Biochemist: The target is a peptidylprolyl isomerase from the grass family, Poaceae: MSSVFRYRKLDSGVKLEDVVDGEGPVAREGDLVQFNYVCRRANGYFVHSTVNQFSGESKPVTLRLDVQEMIRGLKDVIIGMKAGGKRRALIPPEVGYIEESLQPVPEEFGPRRSLLSHAKEPLVFEVQLLKVL

The starting minibinder is: DDKKLDKIIKKIKKFLKKALKLLGNNKNYKKFYKHVIRKFKKAKNSDPKIRKKIIIKLVDEMIQFFNKYAGGLSEDEWEELDKLLEQLQELIE

Modelled complex:
């Protein structure tokens, strides 16, 4: 299947589009996944990313597709992705950072504070799934 | 308006100049500082559509740089930069 931009609304209220179809394994509920992301506010204002624009390095996150570990909205985005794929999604705050322990949250002070000060807003995540572990 | 835009850009330049004292030994910051100053000048000399694109990209670059390379910013300094950059982006929209 060729890569196409597809928009749909999930039952959770997440709105997502496929940017790049992957070719690798499909991510399922409970899987351990490794991914990169860019987080922005709904108006496009940058919040943070796992990919450093200046060095070219990335520090992907590894999380279980489980609502006890990651925000529900992001789990819903990654379910059904193939490794190598990319999705962009608008995550309403109701399925975002509703509890302080939910990931992903950057460890560095600057980006962590940037995320948490906007956590009650709709957030846009662009996710690149690297691996299903 | 243009007057509010100039005032916010001036505040951001002042912030970056102060940060240069803290980060001046980092050659990546010196290059970044010059890049930002050059881009603000280019934006001022550009039509509104091009200016908007330059400013939005520059805001992204500044946030990413200070998240990664300027780990010495205090909580207050980060909040001030965050507010200034948000104001800039809102005005250019």
């Amino acid at each position: 299947m060729s890569s196409v931009f597809r928009y749909r609304k999930l039952d959770s209220g997440v709105k997502l589009e496929d940017v790049v179809d992957g070719e690798g394994p499909v991510a399922r509920e409970g899987d351990l996944v490794q991914f990169n992301y860019v987080c922005r506010r709904a108006n496009g204002y940058f919040v943070h990313s796992t990919v450093n624009q200046f060095s070219g390095e990335s520090k992907p996150v590894t999380l279980r597709l489980d609502v006890q570990e990651m925000i529900r909205g992001l789990k819903d985005v990654i379910i059904g992705m193939k490794a190598g794929g990319k999705r962009r999604a608008l995550i309403p705050p109701e399925v975002g950072y509703i509890e302080e322990s939910l990931q992903p949250v950057p460890e560095e002070f600057g980006p962590r504070r940037s995320l948490l000060s906007h956590a009650k807003e709709p957030l846009v995540f662009e996710v690149q799934l690297l691996k299903v572990l | 308006d243009d007057k509010k835009l100039d005032k916010i850009i001036k505040k951001i330049k002042k912030f970056l100049k102060k940060a240069l004292k803290l980060l001046g030994n980092n050659k990546n910051y010196k290059k970044f500082y010059k890049h930002v100053i050059r881009k603000f000048k280019k934006a001022k000399n550009s039509d509104p559509k091009i200016r908007k694109k330059i400013i939005i990209k520059l805001v992204d670059e500044m946030i990413q740089f200070f998240n990664k390379y300027a780990g010495g910013l205090s909580e207050d300094e980060w909040e001030e930069l965050d507010k200034l950059l948000e104001q800039l982006q809102e005005l250019i929209e």

Structural biologist: Every structure and every verdict here comes from computation, and none from measured affinity.

Biochemist: With that minibinder as the template, what do E61T, K68Q and E75L do together?

Structural biologist: They make a much poorer predicted binder. In the template, E61 on helix 3 grazes target F54, E75 on helix 4 grazes target R113, and K68 has no regular partner. The variant removes three charges and cannot be placed reliably on the target. Such light contacts hardly explain that, and no change can be singled out.

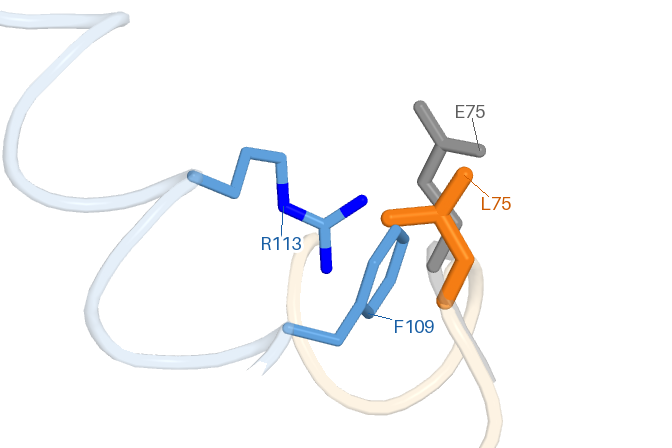
E75L near target F109 and R113, with the designs superposed, the old side chain gray, the new one orange and target residues blue. Throughout, dashed lines are the polar contacts of just the one model drawn; some don't hold up in repeat predictions, and the text doesn't count them.

Biochemist: What about I63Y alone, in helix 3?

Structural biologist: It is predicted to be very harmful. I63 rests against Y45 and F46, two aromatic residues in a target loop, and with tyrosine there no dependable binding mode emerges. The larger ring probably lacks room beside them.

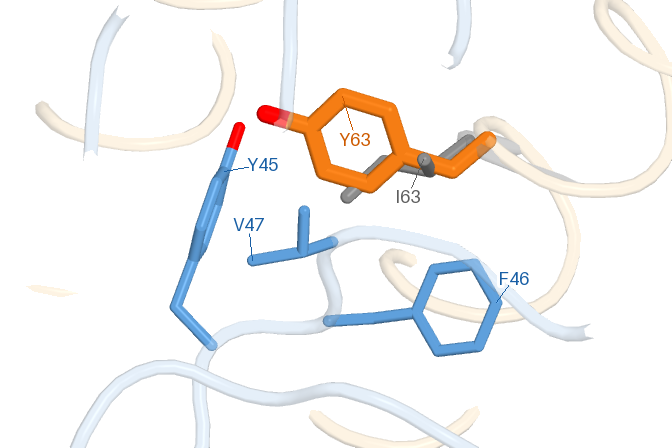
I63Y beside target Y45, F46 and V47, with the designs superposed.

Biochemist: And E79D, in helix 4?

Structural biologist: That one is predicted to be harmless, with no real gain. E79 has no lasting contact, whereas the shorter aspartate forms a salt bridge with target R113. Meanwhile binder V59 loses touch with target Y45, which may offset the new pairing. The template keeps E79.

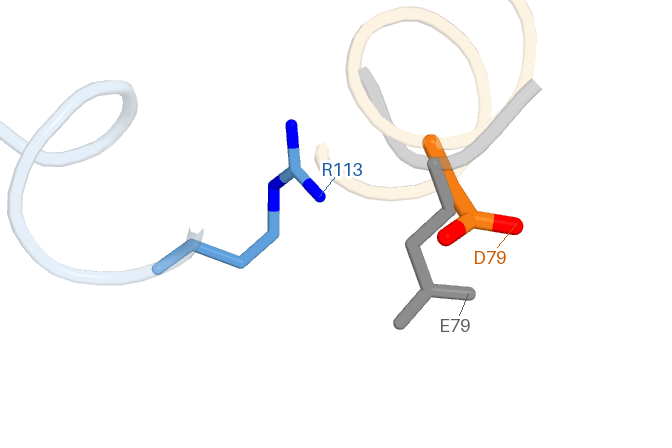
E79D with target R113.

Biochemist: How does the variant with E61D, E86H and Q89S fare?

Structural biologist: It is a poorer predicted binder, with an uncertain position on the target. In the template, E86 pairs with target R41, and both E86 and Q89 lie against target Y45. Histidine lacks the negative charge and serine offers less surface, so either could matter, as could shortening E61 near target F54.

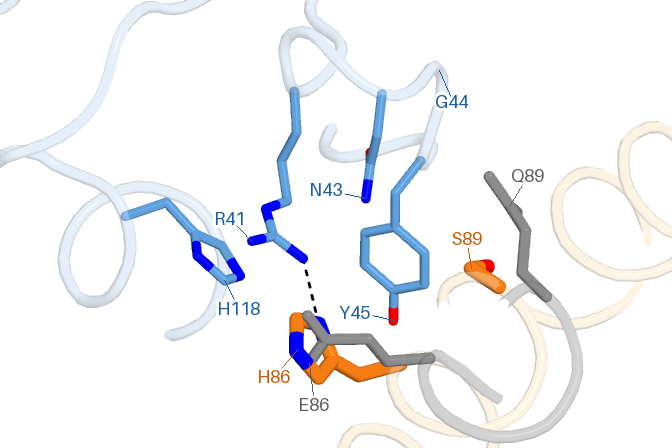
E86H and Q89S near target R41, N43 and Y45.

Biochemist: What happens with N67R, D82M and L85G?

Structural biologist: The set is predicted to be severely harmful, and the complex is no longer well defined. Target Y45 normally hydrogen-bonds with binder D82 and leans on binder L85. Methionine cannot reproduce aspartate's polar bonding, while glycine removes the leucine's surface and tends to weaken helices. Arginine may also crowd target G110 and P111, where N67 sits. These possibilities cannot be separated.

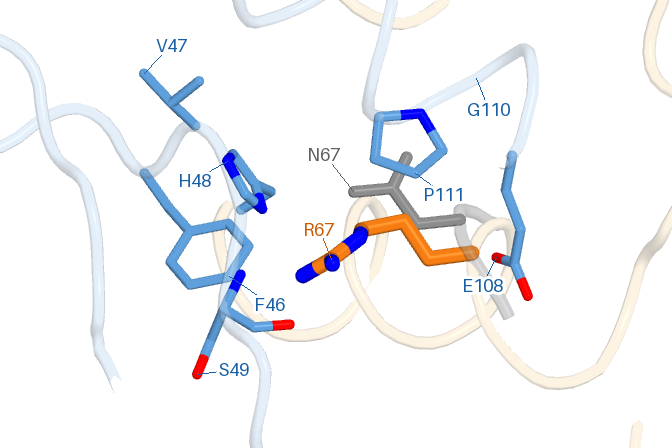
N67R near target F46, E108, G110 and P111, with the designs superposed.

Biochemist: How about F32Y, Y69F and E75M?

Structural biologist: That variant is a poorer predicted binder. F32, on helix 2, meets target F54; Y69, in a binder loop, has no consistent partner; and E75 only brushes target R113. Moving hydroxyls and removing one charge seems modest, yet the placement becomes unreliable, and the contacts do not show why.

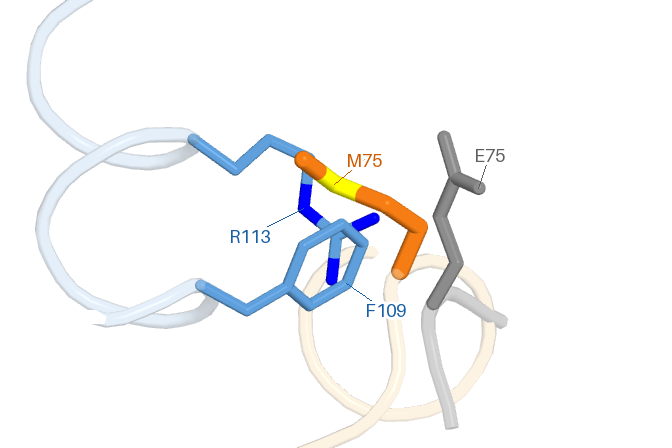
E75M near target F109 and R113, with the designs superposed.

Biochemist: What comes of V59W, D60Q and Y69M?

Structural biologist: A far poorer predicted binder, with no trustworthy arrangement on the target. Binder V59 sits against target Y45, where tryptophan may be too bulky. Binder D60 forms a salt bridge with R40 on a target strand, which neutral glutamine cannot do. Both are plausible costs, but Y69M could contribute too.

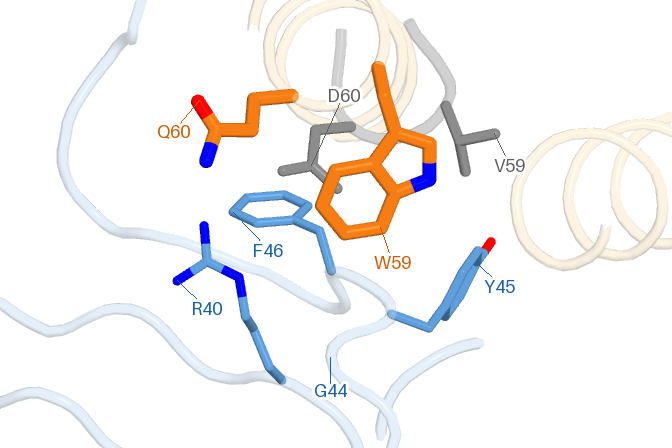
V59W and D60Q near target R40, Y45 and F46.

Biochemist: And I63V with N67K and E75M?

Structural biologist: Together they are predicted to be strongly harmful. Valine trims the side chain facing target Y45 and F46, lysine puts a long cation by target G110 and P111, and methionine removes an acid near target R113. The added positive charge might be unwelcome near that arginine, but the modelled complex is too uncertain to tell.

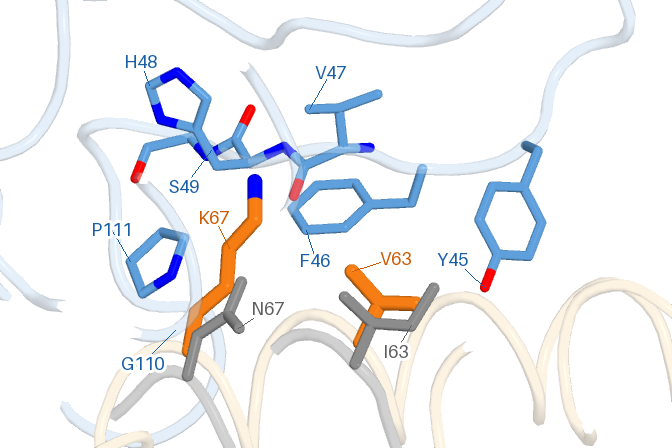
N67K and I63V near target Y45, F46, G110 and P111, with the designs superposed.

Biochemist: What is the verdict on E61D, K68V and E79A?

Structural biologist: They give a poorer predicted binder that finds no clear resting place. Of the original residues, only E61 reaches the target, and only just, at F54, so lost contacts explain little. Aspartate and valine suit helices less well than the residues they replace, which might unsettle helix 3.

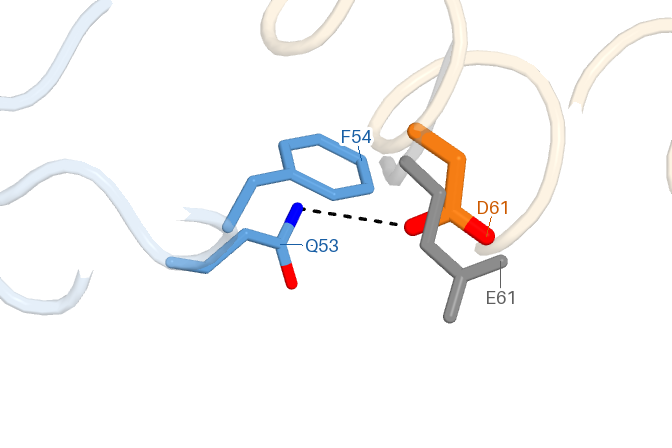
E61D near target Q53 and F54.

Biochemist: What about Q64R, D82G and Q89R?

Structural biologist: This variant is a much poorer predicted binder, and its orientation is unresolved. Binder Q64 lies against target F46 and Q53 and hydrogen-bonds to the Q53 backbone, while D82 and Q89 engage target Y45. Glycine removes an acidic hydrogen-bonding side chain, and the two arginines bring positive charge toward a surface already carrying R40 and R41. Any of these could be responsible.

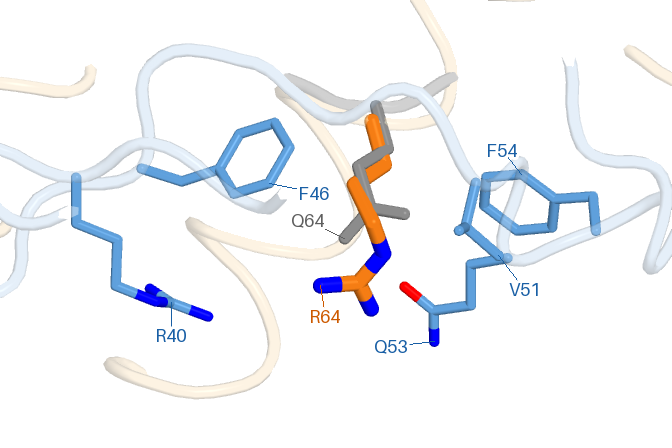
Q64R near target R40, F46 and Q53, with the designs superposed.

Biochemist: What does Y69Q do by itself?

Structural biologist: It is predicted to be very harmful. Y69 has no persistent contact with the target, yet glutamine leaves the binder without a credible docking position. The contacts do not explain this; an effect on the binder's own loop is possible.

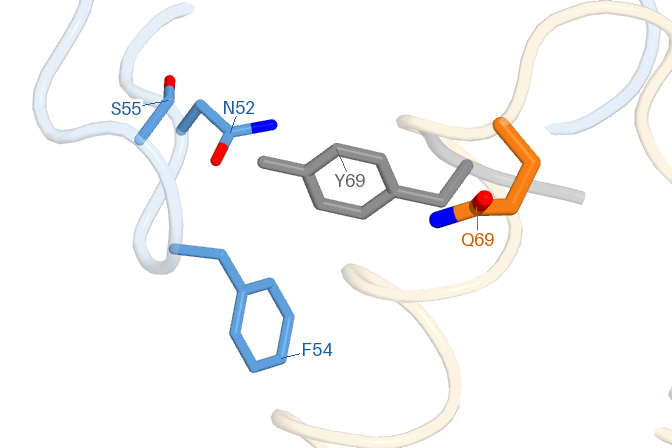
Y69Q near target N52, F54 and S55, with the designs superposed.

Biochemist: What does Y69L do by itself?

Structural biologist: It makes a better predicted binder and becomes the template. Leucine also stays clear of the target, but the interface shifts. Binder H35 now meets target F54, binder E61 meets target Q53, and binder Q64 hydrogen-bonds to the backbone of target S49, while binder W78 leaves target S114. Leucine may seat the helices differently. Hydrophobicity is not a sufficient explanation, since the variants containing phenylalanine or methionine here are poorer predicted binders, albeit with other changes.

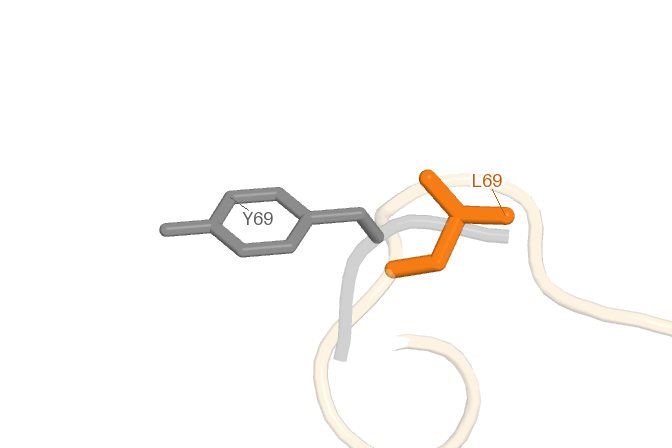
Y69L with the designs superposed and no target residue close enough to draw.

Biochemist: On that template, how does K68Q fare?

Structural biologist: It is predicted to be highly harmful. K68 now lies against P111 in a target helix, and glutamine leaves the complex ill defined. Lysine's long hydrocarbon stem or its charge may be needed there. The same change may have contributed to the first variant's result.

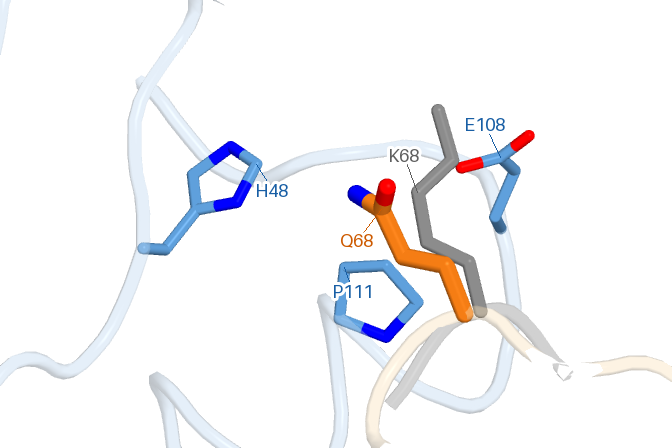
K68Q near target H48, E108 and P111, with the designs superposed.

Biochemist: And I63K, N67V and E86Q?

Structural biologist: The result is a far poorer predicted binder with no settled position. Lysine puts a charge where I63 meets target Y45 and F46, valine replaces the polar N67 beside target G110, and glutamine gives up the salt bridge from E86 to target R41. Each is a reasonable suspect, and none is isolated.

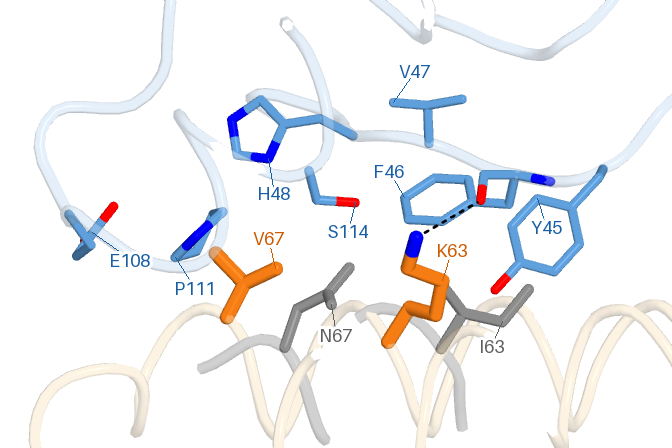
I63K and N67V near target Y45, F46 and P111.

Biochemist: What about Q89N, in helix 4?

Structural biologist: It is predicted to be helpful, and the template takes it on. Both residues lie against target Y45, so the contacts give no clear reason. Asparagine keeps the amide on a shorter stem, which may fit this target loop more neatly.

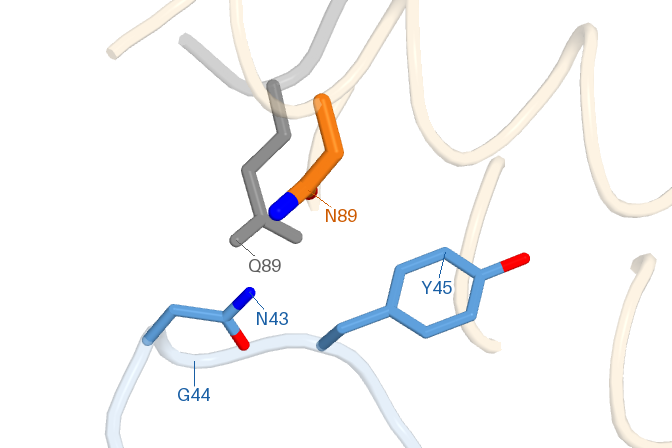
Q89N beside target N43, G44 and Y45.

Biochemist: How do I50K, E61Q and I63V turn out?

Structural biologist: They make a better predicted binder, and all three carry forward. Binder Q61 still touches target Q53 and F54 and adds a hydrogen bond to the Q53 backbone; its amide can donate one, which glutamate's carboxylate cannot. V63 stays against target Y45 and F46, so valine is tolerated in this company. Position 50 stays off the interface.

Binder E86 and E90 also gain hydrogen bonds to target N43, while binder Q64 lets go of target S49 and N52, and binder N67 of target G110. The credit belongs to the set.

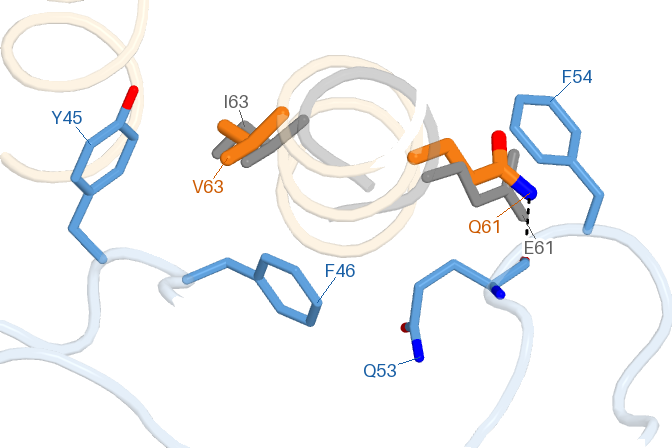
E61Q and I63V with target Y45, F46, Q53 and F54.

Biochemist: What is the effect of E90Q, in helix 4?

Structural biologist: It is predicted to be very harmful. E90 hydrogen-bonds to target N43, whereas glutamine only skims it. The side chains are similar in size, so the loss of that bond or of the negative charge is a likely cause.

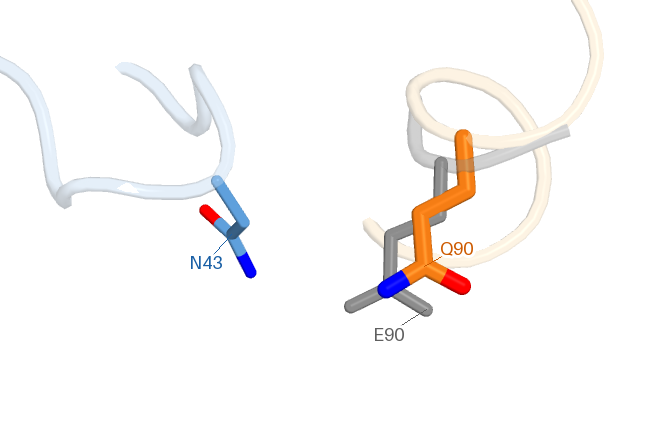
E90Q with target N43.

Biochemist: And Q64E, F66N and L91A?

Structural biologist: That variant is a better predicted binder and becomes the template. E64 keeps the contact and backbone hydrogen bond with target Q53 but gives up target F46 and V51. Positions 66 and 91 have no stable target contact before or after. Binder E86 and E90 both lose their bonds to target N43, so those are evidently dispensable here, and charge may better explain the E90Q result. The contacts do not account for this gain, and no single change can claim it.

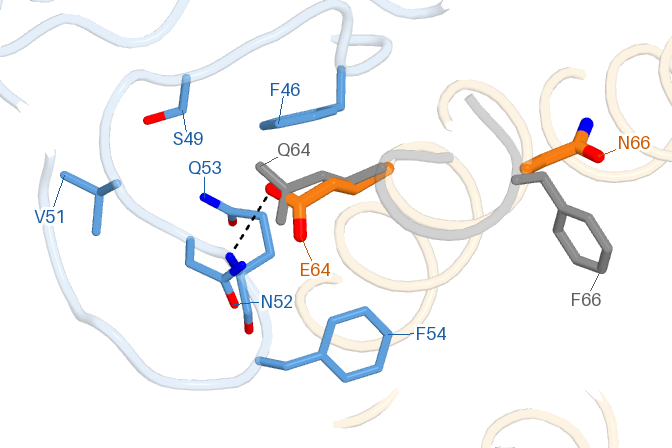
Q64E and F66N near target F46, V51, Q53 and F54.

Biochemist: Which design is best overall?

Structural biologist: This latest template, a far better predicted binder than the start, with a confidently modelled interface. It carries I50K, E61Q, I63V, Q64E, F66N, Y69L, Q89N and L91A: DDKKLDKIIKKIKKFLKKALKLLGNNKNYKKFYKHVIRKFKKAKNSDPKKRKKIIIKLVDQMVEFNNKLAGGLSEDEWEELDKLLEQLNEAIE

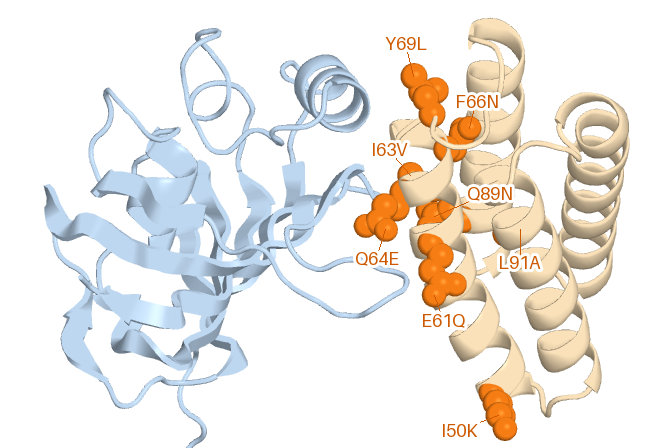
The whole final complex, with the target pale blue, the binder pale orange and side chains that differ from the start as orange spheres.

Biochemist: So what does this target want from a binder?

Structural biologist: The predictions favor a close fit around target Y45 and F46. Binder V59, V63 and L85 supply aliphatic surface against Y45, with V63 also meeting F46. Binder D82 hydrogen-bonds to Y45, and the short amide of N89 lies against it while bonding to the backbone of target N43.

Around that center they favor acids facing the target's arginines: binder D60 with R40, E86 with R41 and E75 with R113. Binder Q61 and E64 hydrogen-bond to the backbone of target Q53, binder H35, Q61 and F65 meet target F54, and the small, polar N67 bonds to target S114. Much of this rests on modelled contacts and grouped changes, so individual contributions remain uncertain.

Single changes give the clearest guidance. The predictions favor leucine at binder position 69, asparagine at 89, lysine at 68 and glutamate at 90, and they disfavor tyrosine at 63 and glutamine at 68, 69 or 90. More tentatively, they argue against bulk at 59, positive charge at 63, 64, 67 or 89, glycine at 82 or 85, and removing the acids that face the target's arginines.